Antibody substitutions against a small CPxCG-related zinc finger protein

The target was the small CPxCG-related zinc finger protein of Pseudobacteriovorax antillogorgiicola.

Target sequence: MTCPRCQMDGKLKKRPFGEQAIAALVVWGELDQRLVDQPICEDCYEELRETLIERESEIPNAAQTVGQAS

Starting antibody Fv, numbered sequentially along each chain: VH: QVQLQESGPGLVKPSETLSLTCTVSGGDITKRLRIWGWIRQPPGKGLEWIGSIDHSGSTNYNPSLKSRVTISVDTSKNQFSLKMNSMTAADTAVYYCARIKRVFIDISLPRNNLYVDYWGQGTLVTVSS VL: QSALTQPPSVSGAPGQRVAISCTGSSANIGGGYLVHWYQQLPRTAPKLLIYGNRFRASGVPDRFSGSQSGTSASLVITGLQPEDEADYFCQSFDGSLNALVFGTGTKVTVL

Computed backbone of the complex, before any changes:
């Protein structure tokens, strides 16, 4: 399956992020708004999760949001 | 946190080959979303991209340098390397290794929307007799 | 020579606004290739400032902003601070060269 975010082949899964995490990723240009409800590959999921952790201080209620993504 | 550290000789004789290595720590060079590159800056001048390599070993080189550049990876050491043949005084510069990332804003845009998100400290290479 | 041209220098007093242009072509900025900006403090490596035309890197204050129109881009610094004195480089991708291309660089001087 081709990942809609990175366009590389891999296994895709729909992985919910918290609402504020999704908003931050879109605002940071890390996730196209068209993809917020679409499955992505494991590599993309891990990259987005790492970004949320690295920029946690910029997200309202960040500790709650990051915990939900795991 | 990802850190990049250049290593290699600071002095190279004219016509000889430059060999530099970048050691990556705090990150995994085999990750599919990462591209690894070399960029140089002559003293007091601008930045020039030399080339890059991805997780699969696929390379892309600056056309002006392509005939004398080889970039390779050593996954067992979490390193990537630059070799540049036929060095001249014009090649005197600070050489940076770099982590290059793709922009994910709009999937309809060209896939080669690339930027440097981490730079090494740089190492000065002087080409002199 | 360079695919992306910047003014050699700009200056402003503390608190003022400065703008740095980055002029490209249809082969790069005009071809849908986004613009990124780097700050280089004296005797240090460059550091990512803006990516994807307008997104600030982590830790970059909101007085830095970027924009793109046509074949050109602009970096704006408002509320200029002494620590903003540095060289600034734009960067894009050139589809005809199949290469990352950097601008000629701009020295910002804080008066």
């Amino acid at each position: 399956m081709t990942c809609p975010r990175c366009q590389m082949d891999g296994k895709l899964k729909k992985r919910p992020f918290g609402e504020q995490a999704i908003a931050a990723l879109v605002v940071w240009g890390e996730l196209d708004q068209r993809l917020v409800d679409q499955p992505i590959c494991e590599d993309c999921y891990e990259e987005l999760r790492e970004t949320l952790i690295e920029r946690e201080s910029e997200i309202p209620n960040a500790a709650q949001t990051v915990g939900q993504a795991s | 946190q990802v850190q990049l550290q250049e290593s290699g000789p600071g002095l190279v004789k004219p016509s000889e080959t430059l060999s530099l290595t970048c050691t990556v720590s705090g990150g995994d060079i085999t990750k599919r979303l990462r591209i690894w590159g070399w960029i140089r800056q002559p003293p007091g001048k601008g930045l020039e991209w030399i080339g890059s390599i991805d997780h699969s070993g696929s390379t892309n080189y600056n056309p002006s340098l392509k005939s004398r550049v080889t970039i390779s990876v050593d996954t067992s050491k979490n390193q990537f390397s630059l070799k540049m043949n036929s060095m001249t005084a014009a090649d005197t510069a600070v050489y940076y290794c770099a982590r290059i990332k793709r922009v994910f804003i709009d999937i309809s845009l060209p896939r080669n929307n690339l930027y440097v998100d981490y730079w090494g400290q740089g190492t000065l290479v002087t080409v002199s007799s | 020579q360079s695919a992306l041209t910047q003014p050699p220098s700009v200056s402003g007093a503390p608190g003022q606004r400065v703008a740095i242009s980055c002029t490209g072509s249809s082969a790069n900025i005009g071809g849908g290739y986004l613009v990124h900006w780097y700050q280089q403090l004296p005797r240090t490596a460059p550091k990512l400032l803006i990516y994807g035309n307008r997104f600030r890197a982590s830790g970059v204050p909101d007085r830095f902003s970027g924009s793109q129109s046509g074949t050109s881009a602009s970096l704006v610094i408002t509320g200029l601070q002494p620590e903003d004195e540095a060289d600034y480089f734009c960067q894009s991708f050139d589809g005809s060269l199949n290469a990352l291309v950097f601008g000629t660089g701009t020295k910002v001087t804080v008066l």

All structures and effects described here were computed by modelling the complex and assessing its interface, and none was measured.

1. Heavy-chain R32K, in CDR-H1, was computed to be neutral relative to the starting antibody, which served as the baseline. Arginine had lain against target M8 and D43, with a salt bridge to D43 and a hydrogen bond to the D9 backbone. Lysine stayed against M8 and D43 but made neither polar interaction, suggesting that these added little. The baseline was kept.

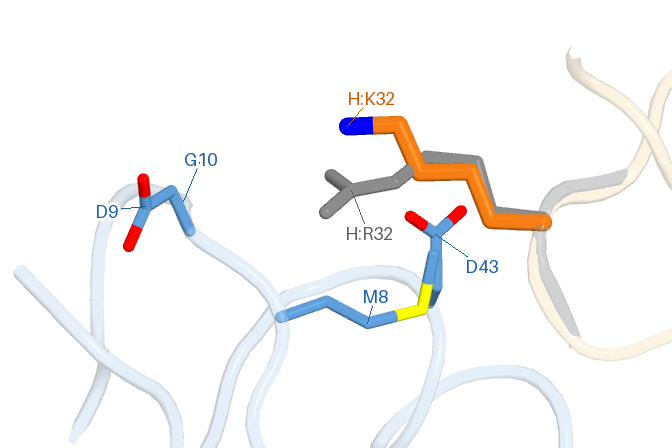
Heavy-chain R32K near target M8, D9 and D43, with the old side chain in gray, the new one in orange and target residues in blue. Here and below, any dashes link polar atoms that lie close in one sampled model; the discussion ignores those that don't recur across predictions.

2. Heavy-chain K31N with light-chain F55H left predicted affinity about the same and was not adopted. Neither residue at CDR-H1 position 31 touched the target consistently. In CDR-L2, phenylalanine had covered target V27, W28 and G29. Histidine still covered W28 and G29 and hydrogen-bonded to the V27 backbone, so one flat ring apparently could replace another.

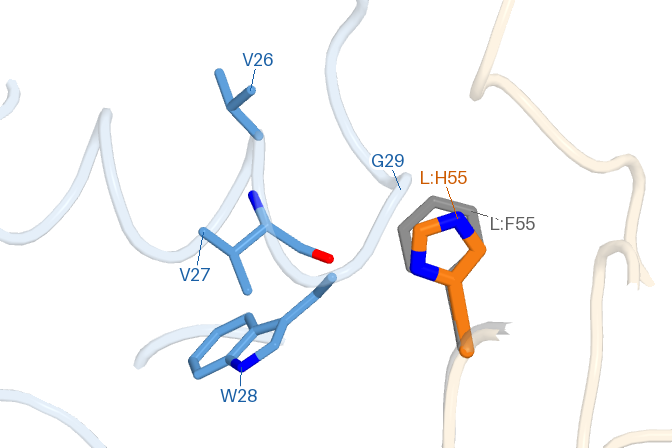
Light-chain F55H beside target V27, W28 and G29.

3. Light-chain Y51L and S58A together matched the baseline in silico and were set aside. Framework Y51 had rested on target W28 and hydrogen-bonded to its backbone and to target R55, whereas leucine only grazed W28. Alanine in CDR-L2 stayed against R55 but lost serine's hydrogen bond to target E58. Heavy-chain R34 and K101 also lost contacts. New backbone hydrogen bonds, from heavy-chain I107 to target Q7 and light-chain G59 to target E58, may have compensated.

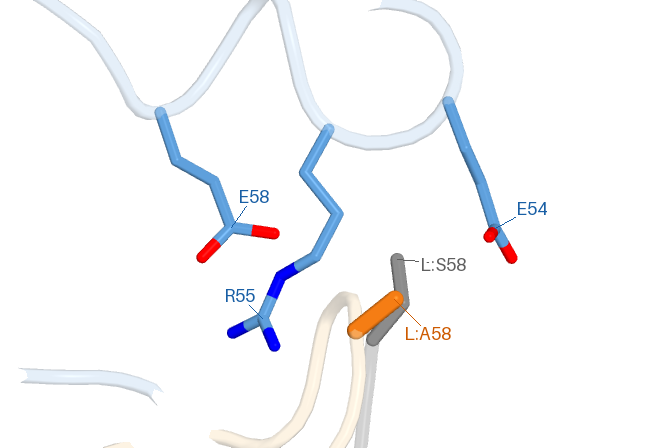
Light-chain S58A with target E54, R55 and E58.

4. Heavy-chain R111Q, in CDR-H3, had no appreciable predicted effect, and the baseline stood. Glutamine remained against target Q7, but the hydrogen bonds to Q7 from heavy-chain positions 111 and 102 disappeared. Those bonds seemed dispensable, perhaps because water can satisfy the same polar groups.

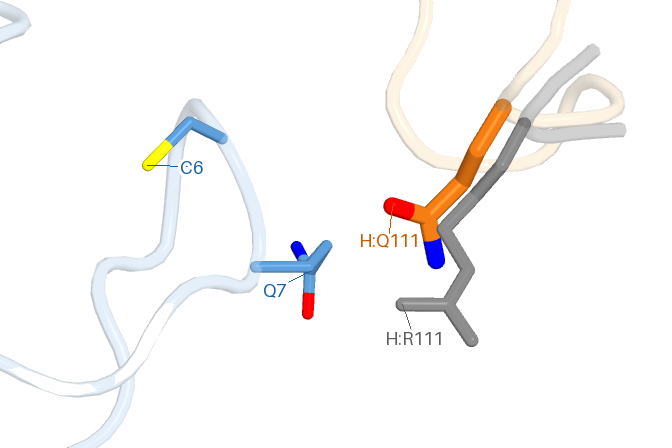
Heavy-chain R111Q next to target C6 and Q7.

5. For heavy-chain R32L, the predicted effect was neutral. Leucine touched only target D43, giving up the salt bridge, the M8 contact and the bond to the D9 backbone. As in design 1, arginine's polar interactions appeared optional, and here even its charge could be removed. The baseline retained arginine.

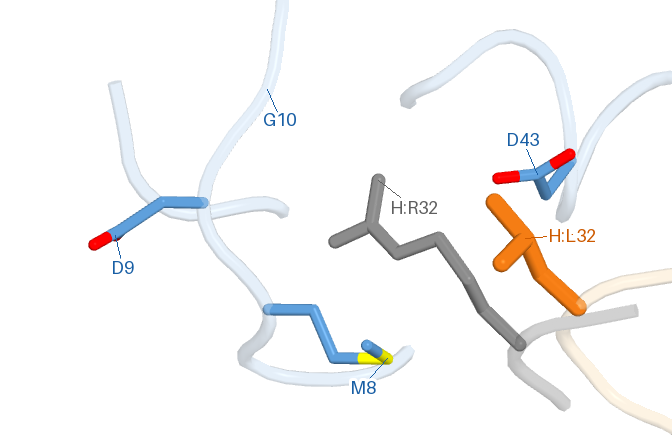
Heavy-chain R32L near target M8, D9 and D43.

6. Heavy-chain L33F and I105V performed like the baseline in silico and were not carried forward. In CDR-H1, phenylalanine occupied leucine's site among target C6, D43, C44 and E47, which evidently had room for a larger hydrophobic group. In CDR-H3, valine kept the contact with target G29 and added a backbone-to-backbone hydrogen bond there, while heavy-chain R32, R34 and K101 lost some interactions.

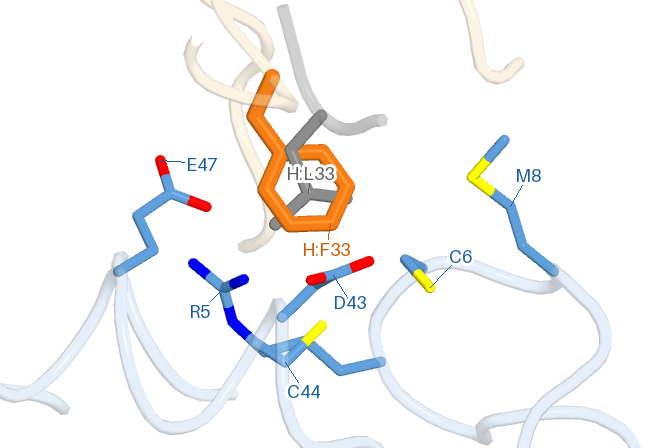
Heavy-chain L33F among target C6, D43, C44 and E47.

7. Heavy-chain L33N was expected to reduce affinity and was rejected. Asparagine kept contact with target E47 but lost C6, D43 and C44. The salt bridge from heavy-chain R34 to target E47 and the hydrogen bond from heavy-chain R102 to target Q7 also disappeared. Asparagine is roughly leucine's shape but polar, so the likely cost was the loss of nonpolar cover over the target's cysteines.

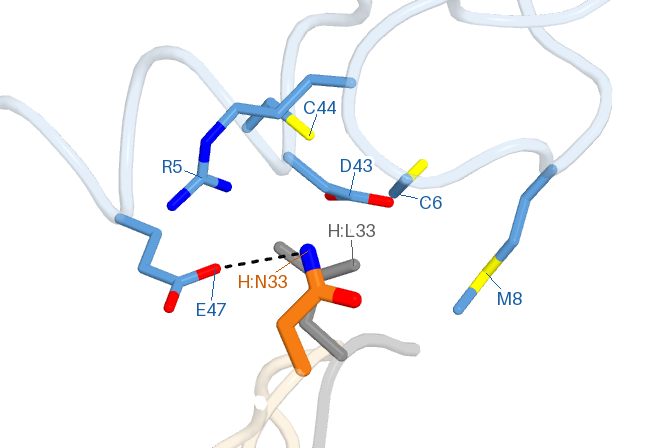
Heavy-chain L33N with target C6, D43, C44 and E47.

8. The CDR-H3 pair of heavy-chain F104Y and R111P was computed to be neither favorable nor unfavorable, leaving the baseline in place. Tyrosine lay against target R5 and C6 as phenylalanine had, consistent with their shared ring. Proline gave up arginine's hold on target Q7 altogether, further evidence that position 111 contributed little.

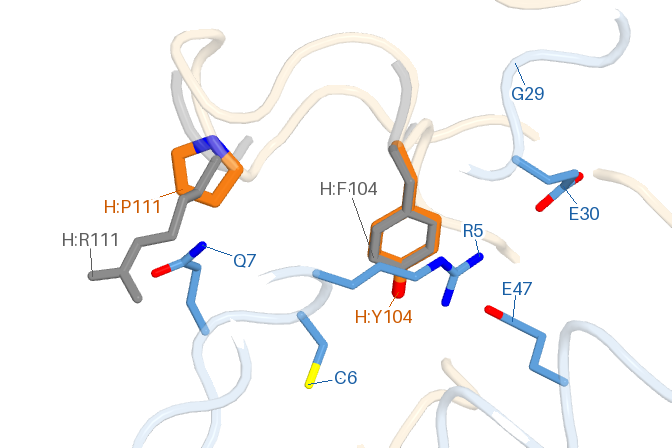
Heavy-chain F104Y and R111P near target R5, C6 and Q7.

9. Heavy-chain D106A, in CDR-H3, was not expected to change affinity and was not kept. Aspartate had formed a salt bridge with target R34 while sitting near the like-charged target D32. Alanine merely brushed D32. Removing an attraction and a repulsion together may have left the balance unchanged.

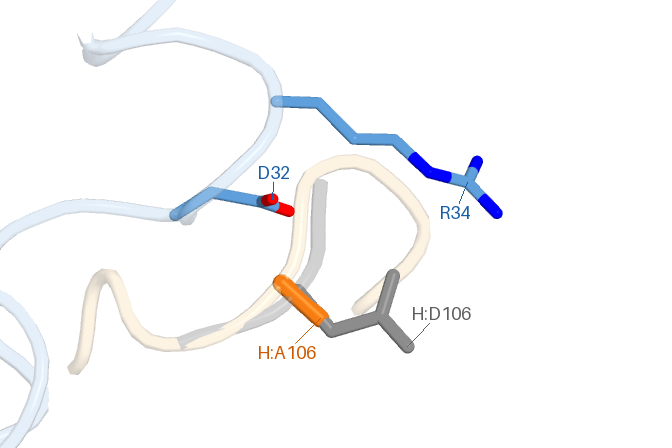
Heavy-chain D106A beside target D32 and R34.

10. Heavy-chain R32K with L33P underperformed the baseline in silico and was discarded. Lysine still reached target M8, D9 and D43, though without the salt bridge. Proline touched target C6 and E47 but no longer D43 or C44, and heavy-chain R34 lost its close packing with E47. Since R32K alone had been neutral, proline was the likelier cause: its compact ring reaches less far than leucine and constrains the backbone.

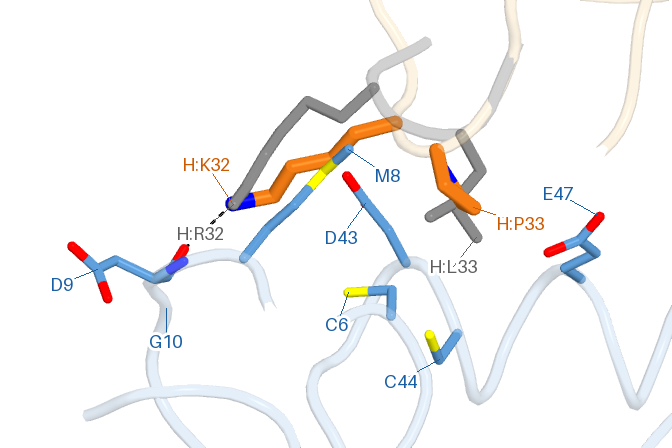
Heavy-chain R32K and L33P with target C6, M8, D9, D43, C44 and E47.

11. Combining heavy-chain R32I and I107L made little predicted difference, so the baseline remained. Isoleucine at position 32 lay against target M8 and D43 without arginine's polar bonds. In CDR-H3, position 107 exchanged a backbone hydrogen bond to target D32 for contact with target R5 and L35. The design thus traded polar interactions for packing with no evident net gain.

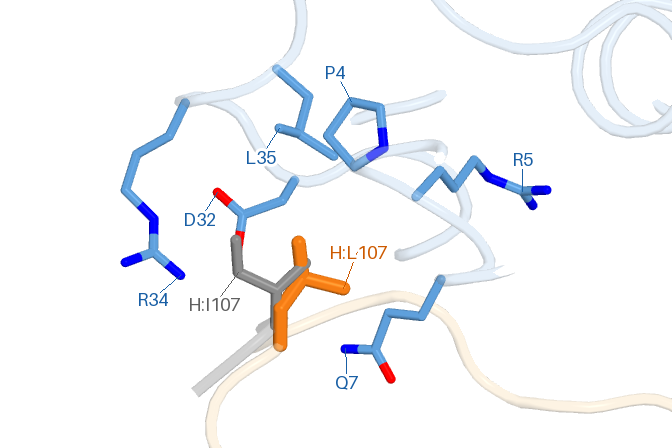
Heavy-chain I107L near target R5, D32 and L35.

12. Heavy-chain R111Y came out level with the baseline in silico and was not adopted. Tyrosine rested on target Q7, while the hydrogen bonds to Q7 from heavy-chain positions 111 and 102 were lost. With glutamine, proline and tyrosine all tolerated, position 111 showed no clear side-chain preference.

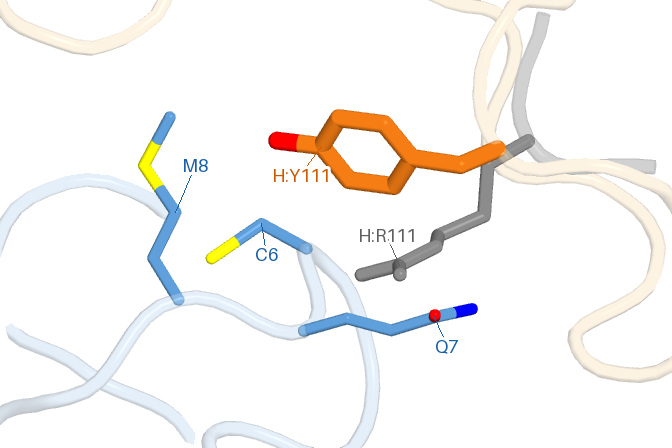
Heavy-chain R111Y beside target C6, Q7 and M8.

13. The predicted effect of heavy-chain F104V with S108I was negligible, and the baseline was unchanged. Valine kept contact with target R5 but touched E30 in place of C6, and heavy-chain R102 lost its bond to target Q7. In the same loop, S108 had only skimmed target R34, and isoleucine found no lasting partner. An aromatic ring at position 104 appeared unnecessary.

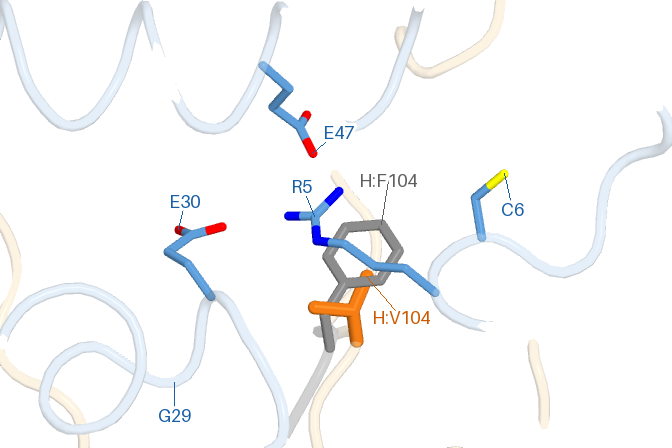
Heavy-chain F104V with target R5, C6 and E30.

14. Light-chain A57V, in CDR-L2, was computed to be neutral and was set aside. Alanine had made marginal contact with target R55, and valine made no persistent contact, as might be expected at the edge of an interface. Light-chain Y51 lost its hydrogen bond to R55, and heavy-chain R34 its packing against target E47, without apparent cost.

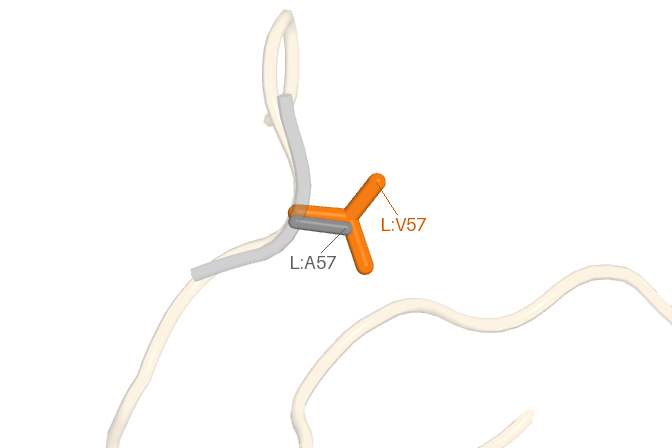
Light-chain A57V, with no target residue near enough to be drawn.

15. Heavy-chain F104L with D117K, both in CDR-H3, was expected to enhance affinity and became the new baseline. Leucine preserved the contacts with target R5 and C6. Aspartate 117 had lacked a stable partner, whereas lysine formed a salt bridge with target E54, and heavy-chain R99 gained one with target E50. Meanwhile, heavy-chain R34 let go of target E47, and heavy-chain R102 of the target C6 backbone. Better charge matching to this acidic helix was a plausible explanation, although neither substitution was tested alone.

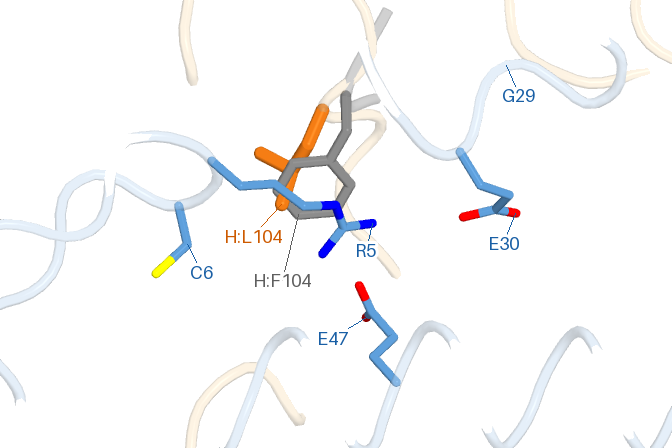
Heavy-chain F104L near target R5, C6 and E30.

16. Heavy-chain L33P with light-chain Y51R was computed to be strongly unfavorable against the new baseline and was rejected. Proline only grazed target M8, D43 and E47, abandoning C6 and C44. Arginine kept the hydrogen bond to the target W28 backbone and gained a salt bridge with target E30, but put a positive charge near target R55, where tyrosine had made a hydrogen bond. New contacts from heavy-chain H55 to target M8 and heavy-chain K101 to target E47 did not make up the difference. Lost packing and repulsion may both have contributed, in unknown proportions.

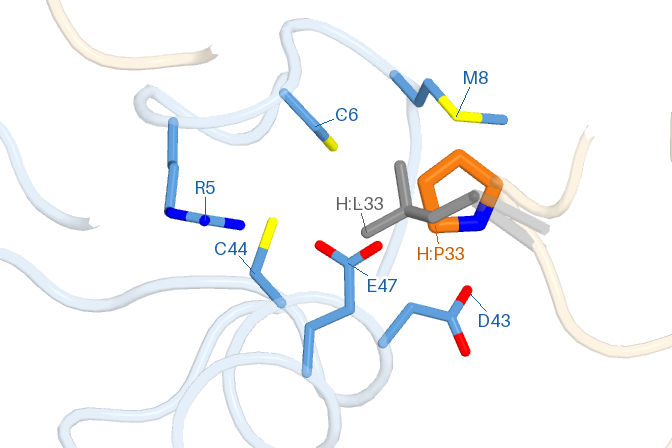
Heavy-chain L33P among target C6, M8, D43, C44 and E47.

17. Light-chain F55L had a negative predicted effect, so phenylalanine stayed. Its ring had lain across target V27, W28 and G29, all of which leucine scarcely reached. Given the tolerance of histidine in design 2, this patch seemed to favor a flat aromatic face over hydrophobicity alone.

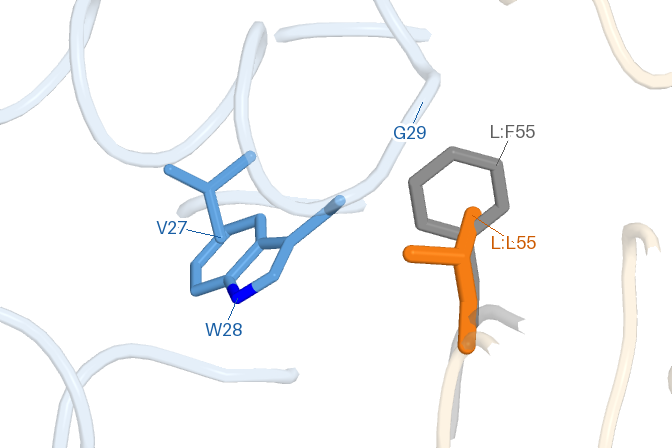
Light-chain F55L beside target V27, W28 and G29.

18. Heavy-chain K31R outperformed the baseline in silico and was carried forward. Lysine, although unengaged in the starting complex, formed a salt bridge with target E46 in this baseline. Arginine lost that bridge and only brushed target E42, D43 and E46, so its own contacts did not explain the gain. The benefit may have been indirect: heavy-chain R32 added a backbone hydrogen bond to target D43, and heavy-chain D106 no longer sat close to the like-charged target D32.

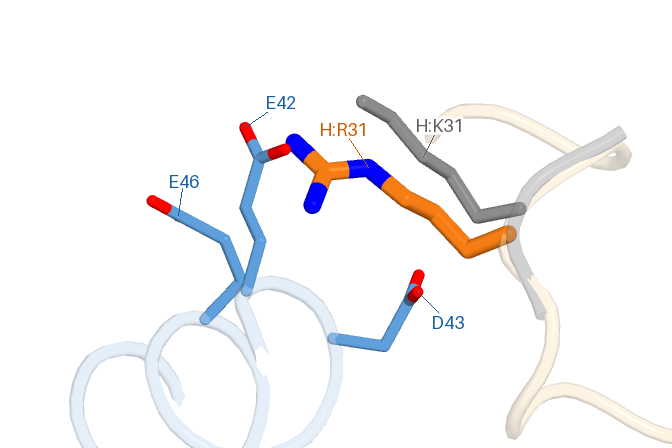
Heavy-chain K31R near target E42, D43 and E46.

Design 18 was the best overall, carrying heavy-chain K31R, F104L and D117K with the original light chain. It outperformed the starting antibody in silico by a large margin, and its interface was predicted with confidence.

Final sequence: VH: QVQLQESGPGLVKPSETLSLTCTVSGGDITRRLRIWGWIRQPPGKGLEWIGSIDHSGSTNYNPSLKSRVTISVDTSKNQFSLKMNSMTAADTAVYYCARIKRVLIDISLPRNNLYVKYWGQGTLVTVSS VL: QSALTQPPSVSGAPGQRVAISCTGSSANIGGGYLVHWYQQLPRTAPKLLIYGNRFRASGVPDRFSGSQSGTSASLVITGLQPEDEADYFCQSFDGSLNALVFGTGTKVTVL

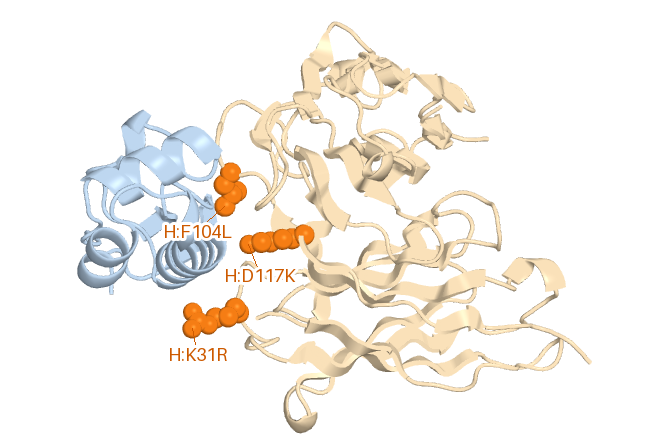
The whole final complex, with the target in pale blue, the antibody in pale orange and the side chains changed by heavy-chain K31R, F104L and D117K as orange spheres.

Against this target, the predictions favored a sizeable hydrophobic side chain, leucine or phenylalanine, at heavy-chain position 33 to cover target C6, D43, C44 and E47. They also favored a flat ring, phenylalanine or histidine, at light-chain position 55 over target V27, W28 and G29. Around these anchors, they appeared to favor positive charge facing the target's acidic residues. In the final model, heavy-chain R34 and R99 paired with target E50, heavy-chain K117 with target E54, and heavy-chain K101 with target E30. Arginine was preferred to lysine at heavy-chain position 31, while heavy-chain positions 32, 104 and 111 accepted varied side chains despite touching the target.

The changes to avoid, according to the predictions, were asparagine or proline at heavy-chain position 33 and loss of the ring at light-chain position 55. A positive charge at light-chain position 51, beside target R55, was also suspect, although it was examined only together with heavy-chain L33P.